# Fitting a nanobody to the helical face of SecB

A phenylalanine on a helix of the target marks this site, with several binder side chains gathered around its ring. The target is preprotein translocase subunit SecB from Bacillaceae, and the binder is a nanobody. All structures and changes in binding described here are computed, not measured.

Target sequence: MSDIKSVLKFNDFLVEETIFKRNYVEAGDFDLEFDFNASAMLSETEDKAKLELTCILFDEDFNDGKAPFYMKTTIVGHFECENVSIQEFEFNAMAILLPYIRAFITSFTSQSGIPPVILPPINVFNYFKRENNNQN

Starting nanobody: QVQLQESGGGLVEAGGSLRLSCLGSGLISDLILAGWFRQAPGKEREFVASISQSGKSTNYADSVKGRFTISRDNAKNTVYLQMSSLKPEDTAVYYCAGIQVDGDPVWGQGTQVTVSS

Numbering runs sequentially along each chain, without an antibody scheme. That phenylalanine is target F91, and it meets binder L33, F37, A97 and I99. Binder I32 lies against target F36, M94 and L98, while binder V101 reaches target F34, R102, L119 and P120. Binder Q53 also rests on target F34, and framework F47 on target Q87.

## 1. I99→L

My read on I99→L is that predicted affinity is essentially unchanged. In CDR3, isoleucine packs against target F91, and leucine extends that contact to M94, A95 and L98. Binder R45 also gains a salt bridge to target E88. The broader contact brings no clear advantage, so I99 stays.

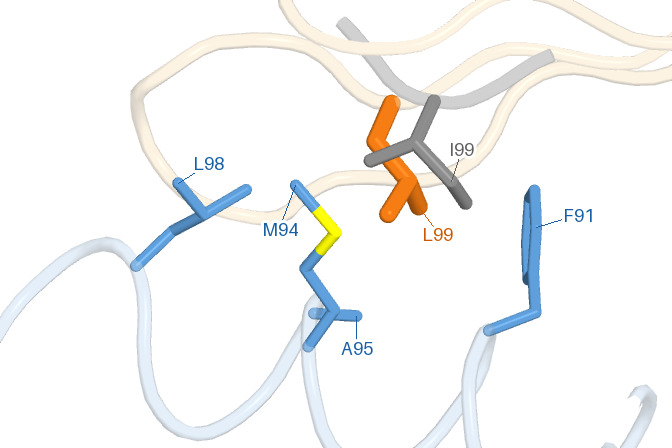
I99→L beside target F91, M94, A95 and L98, with the old side chain gray, the new one orange and target residues blue. Each close-up shows one of several predicted models, with close polar atoms joined by dashes; some don't hold up in repeat predictions, and the text doesn't count them.

## 2. S50→Y

With S50→Y, predicted binding stays put. The CDR2 serine only grazes target E90, whereas tyrosine hydrogen-bonds to it and packs against target F91. Other contacts form too, but binder I32 loses target M94, which may offset the gains. S50 is retained.

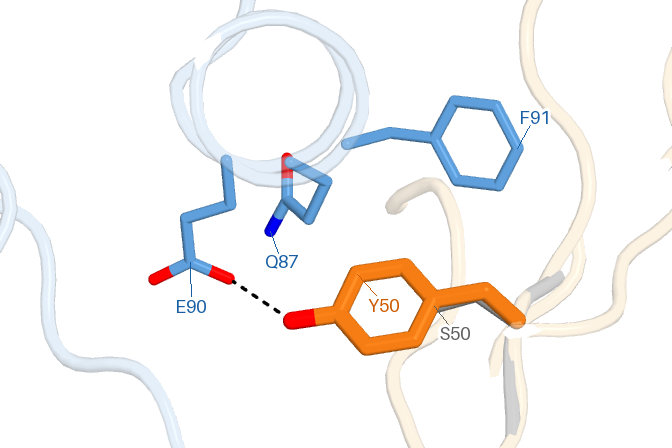
S50→Y near target Q87, E90 and F91, with the old binder laid onto the new pose.

## 3. I99→W

The I99→W variant shows sharply reduced predicted binding. Isoleucine sits against target F91, but with tryptophan the model finds no reliable binding arrangement. Since leucine is tolerated here, the likely problem is an indole too bulky for the space along the helix. The substitution is dropped.

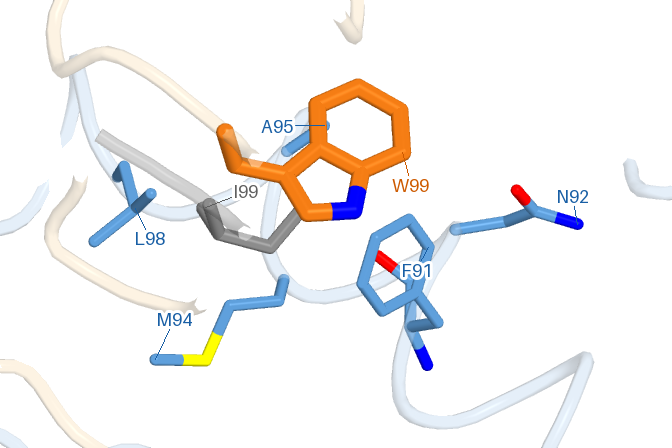
I99→W beside target F91, M94, A95 and L98.

## 4. S57→T

The complex bearing S57→T is predicted to be about as tight as with the best design so far. Neither side chain makes a lasting contact with the target from this CDR2 position, so the added methyl group probably has nothing to act on. S57 stays.

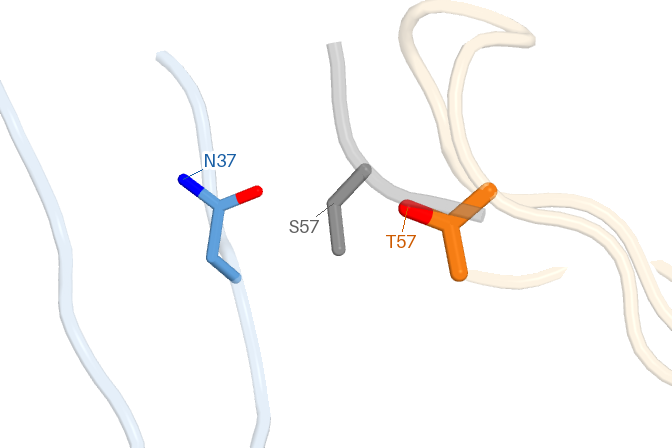
S57→T near target N37.

## 5. S54→N

I read S54→N as a probable gain in predicted affinity. Serine and asparagine both only brush target D35, so this CDR2 residue's own contacts do not explain the result. The new packing is elsewhere: binder S50 on target F91, binder I99 on target M94 and binder P105 on target I4. A small adjustment in how the nanobody sits may be responsible. N54 is carried forward.

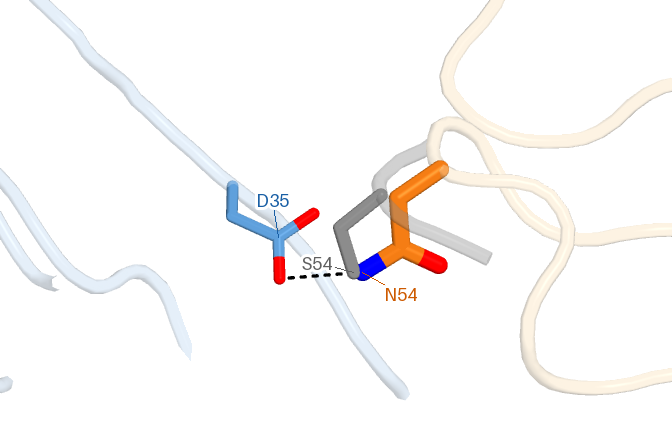
S54→N beside target D35.

## 6. A34→L, S50→R and A97→K

When A34→L, S50→R and A97→K are made together, predicted binding falls steeply. All three original residues lie by target F91, the serine packing against it and the alanines just touching. The variant has no dependable modelled pose. Crowding an aromatic ring with larger side chains, two of them charged, is a plausible cause, though no single substitution can be blamed. None is kept.

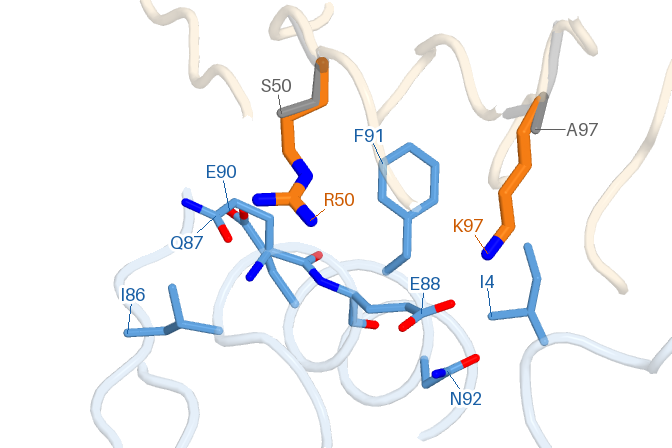
S50→R and A97→K near target E88, E90 and F91, with the variant laid onto the earlier design's pose.

## 7. G103→W

The G103→W variant shows far weaker predicted binding. This CDR3 glycine lightly touches target K5, A95 and L98, and with tryptophan the model cannot place the binder with confidence. The loop may pass too close to the target for a large side chain, or need a backbone shape that favors glycine. G103 stays.

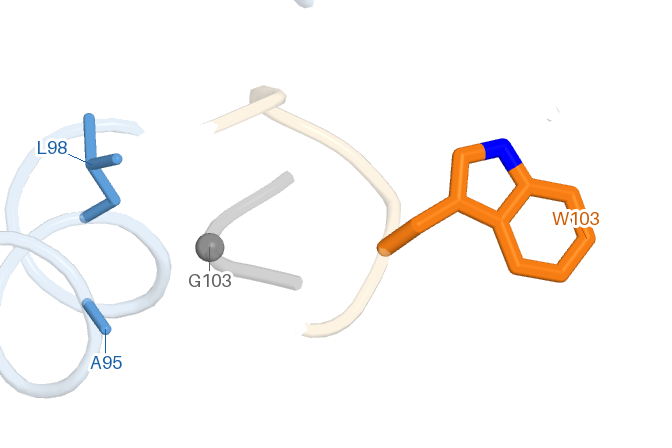
G103→W near target A95 and L98, with the variant laid onto the earlier design's pose.

## 8. Q53→I

The complex bearing Q53→I is predicted to be looser than with the best design so far. In CDR2, glutamine packs on target F34 and hydrogen-bonds to the backbone of target F36. Isoleucine keeps the packing, but its side chain cannot make that bond. Binder I32, L33 and S50 also lose helix contacts, although a salt bridge forms between binder K56 and target E60. The target strand seems to prefer a polar partner, and Q53 is retained.

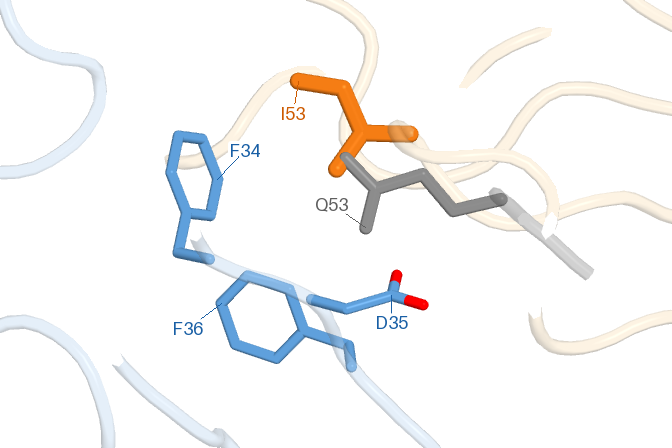
Q53→I beside target F34, D35 and F36.

## 9. I32→V, Q53→R and V101→M

My read on I32→V, Q53→R and V101→M together is a gain in predicted affinity. In CDR1, valine keeps isoleucine's contacts with target F36, M94 and L98. Arginine still packs on target F34, hydrogen-bonds to that residue's backbone in place of F36's, and adds a salt bridge to target D35. Methionine holds target F34, L119 and P120 while trading R102 for F36.

Arginine's long, positively charged side chain suits a strand that offers both an aromatic ring and an acid, but this round cannot apportion the credit. All three substitutions are carried forward.

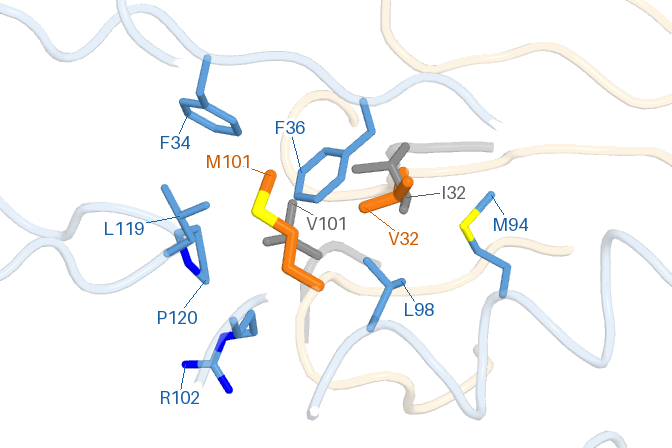
V101→M and I32→V among target F34, F36, M94, L98, L119 and P120.

## 10. P105→I

With P105→I, predicted binding goes up. The CDR3 proline packs only on target I4, while isoleucine also reaches K5, F91 and A95. Binder I99 gains target L98, although binder L33, S50 and N54 each give up a contact. A branched hydrophobic side chain probably helps by filling the space between the target's N-terminal helix and the F91 helix. I105 joins the design.

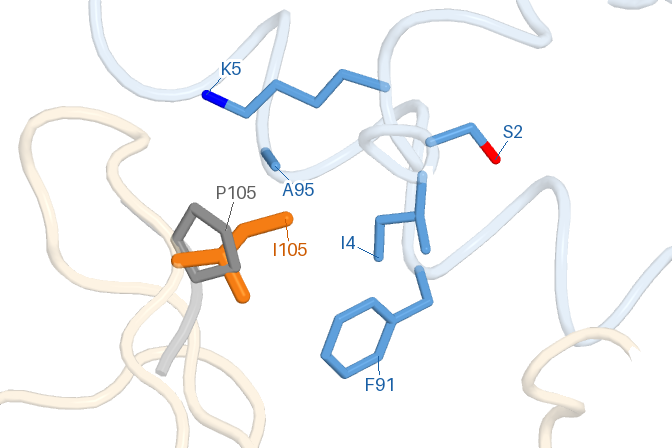
P105→I beside target I4, K5, F91 and A95.

## 11. A97→I

The A97→I variant shows reduced predicted binding. At the base of CDR3, alanine hardly reaches target F91, and isoleucine packs against it. Binder F47 and S50 also gain contact with the ring, but binder I105 loses it. The extra bulk may displace a more useful contact, so A97 stays.

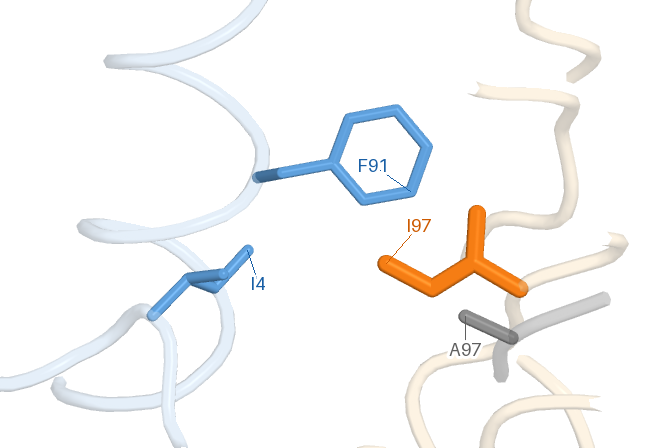
A97→I near target I4 and F91.

## 12. G103→M

The complex bearing G103→M is predicted to be much looser. In the best design so far, the glycine backbone hydrogen-bonds to target K5. Methionine loses that bond and merely skims target A95. Contacts shift farther away as well, with binder D30 leaving target P120 and binder R53 losing its salt bridge. Even a flexible side chain appears to unsettle this loop, and glycine is kept.

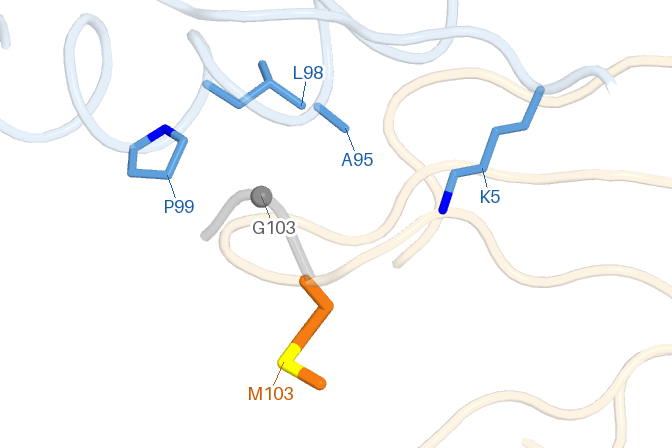
G103→M near target K5, A95, L98 and P99.

## 13. S29→T, L33→F and G103→S

I read the combination of S29→T, L33→F and G103→S as a loss in predicted affinity. In CDR1, threonine gives up serine's faint contact with target F34, and phenylalanine keeps target M94 but exchanges F91 for F36 and N37. Serine at binder position 103 lacks the backbone bond to target K5 and only brushes A95, L98 and P99. Earlier rounds make the loss of glycine a suspect, but it is not isolated here. All three are dropped.

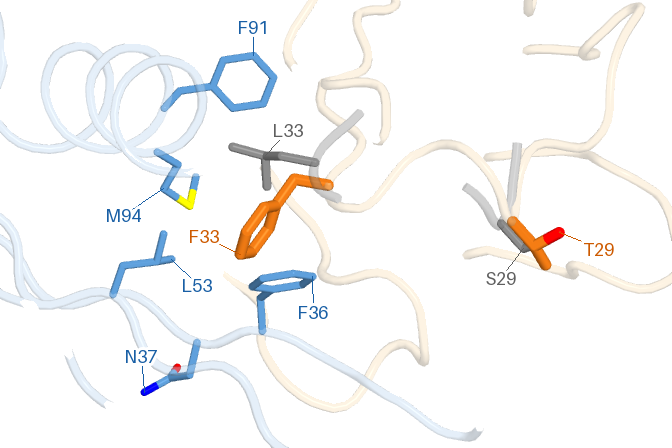
L33→F and S29→T, with target F36, N37, F91 and M94.

## 14. M101→V

On reverting with M101→V, predicted binding holds steady. Both residues pack on target F36, L119 and P120, with methionine also reaching F34 and valine R102. Either hydrophobic side chain seems adequate, which suggests that the gain in round 9 comes from V32, R53 or both. M101 remains.

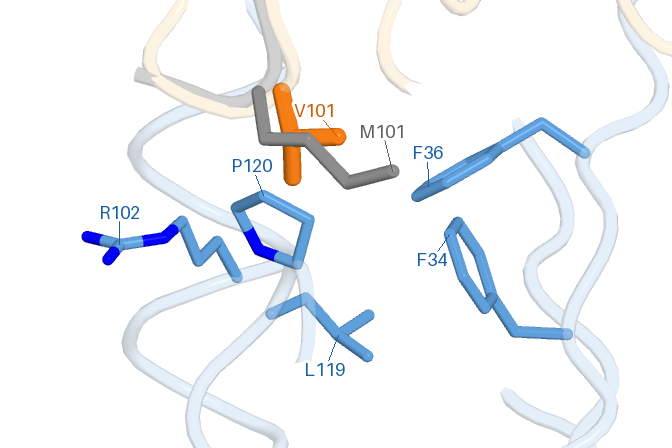
M101→V among target F34, F36, R102, L119 and P120.

## 15. V32→L

The V32→L variant shows greatly reduced predicted binding. Leucine meets the same target residues as valine, F36, M94 and L98, so the change shows up in its neighbors. Despite some new contacts, binder I99 loses target L98, binder M101 loses target L119, and binder R53 loses its salt bridge. Valine and the original isoleucine both branch at the beta carbon, and leucine's more distant branch may push the surrounding loops out of place. V32 stays.

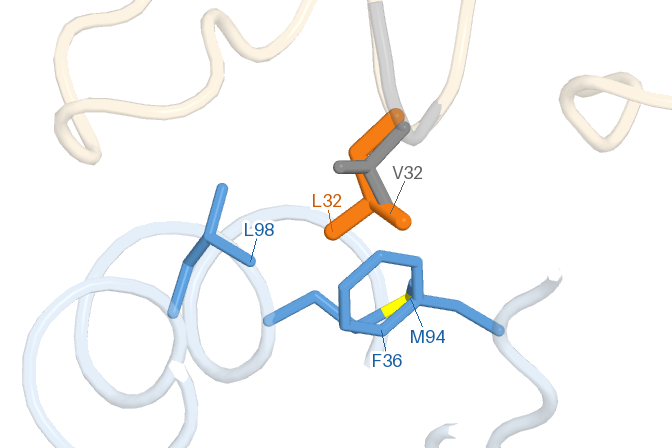
V32→L against target F36, M94 and L98.

## 16. L33→F

The complex bearing L33→F alone is predicted to be no different in strength from the best design so far. Leucine packs on target F91 and M94, while phenylalanine lies against target F36, L53 and M94, apparently an even trade. Binder R53 swaps its salt bridge with target D35 for a backbone hydrogen bond, so that bridge looks replaceable. This result points to S29→T or G103→S as the likelier cost in round 13. L33 is kept.

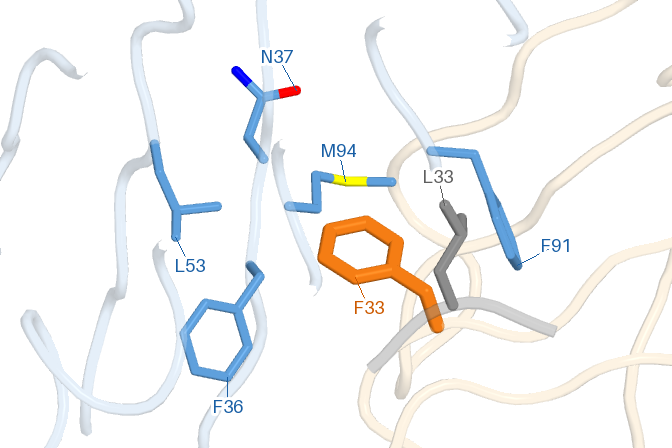
L33→F among target F36, N37, L53, F91 and M94.

## 17. L33→Y, R53→V and G103→Y

My read on L33→Y, R53→V and G103→Y together is a large loss in predicted affinity. Binder Y33 keeps target M94 but trades F91 for F36. Binder V53 packs on target F34 and D35 and makes a backbone hydrogen bond to D35, but arginine's salt bridge and bond to F34 are gone. Binder Y103 preserves the backbone bond to target K5 and adds packing on L98 and P99, yet the whole pose shifts. The result fits earlier losses at positions 53 and 103 without separating them, and none of the substitutions is kept.

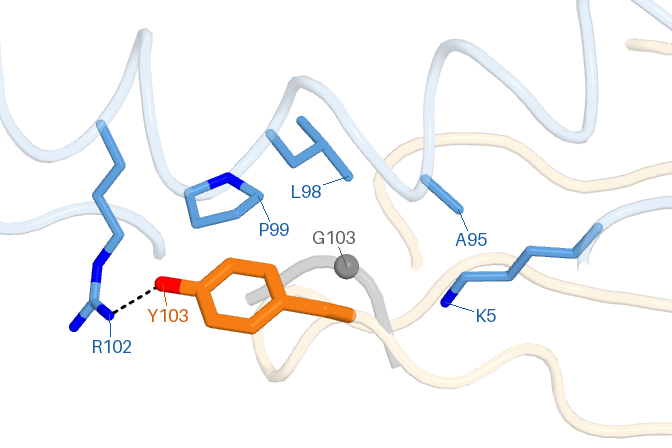
G103→Y near target K5, A95, L98, P99 and R102.

## The resulting design

The best design overall comes from round 10 and carries I32→V, Q53→R, S54→N, V101→M and P105→I. It is predicted to bind far better than the starting nanobody, and its interface is modelled with confidence.

Final nanobody: QVQLQESGGGLVEAGGSLRLSCLGSGLISDLVLAGWFRQAPGKEREFVASISRNGKSTNYADSVKGRFTISRDNAKNTVYLQMSSLKPEDTAVYYCAGIQMDGDIVWGQGTQVTVSS

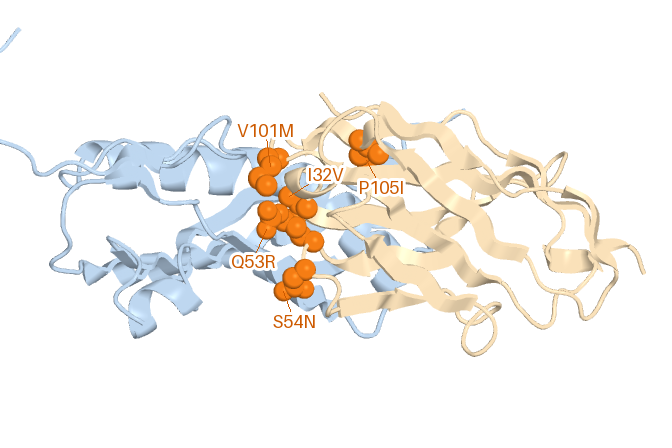
The final complex, with the target pale blue, the binder pale orange and the side chains that differ from the start as orange spheres.

## What this target wants

The predictions favor close hydrophobic packing around target F91, M94, A95 and L98. On the binder, that means isoleucine or leucine at 99, leucine or phenylalanine at 33, and a beta-branched residue such as valine at 32. Isoleucine at 105 links this patch to target I4 and K5, while methionine or valine at 101 covers target L119 and P120. Framework F37 and F47 add contacts with target F91 and Q87.

Along the target strand from F34 to F36, the predictions favor polar partners: a long hydrogen-bonding side chain such as arginine at binder position 53, and asparagine over serine at 54.

Extra bulk is the main thing to avoid. The predictions favor keeping binder A97 small and G103 as glycine, since every variant that replaces either fares worse. They also argue against tryptophan at 99, leucine at 32, a purely hydrophobic residue at 53, and several large or charged side chains introduced together around target F91.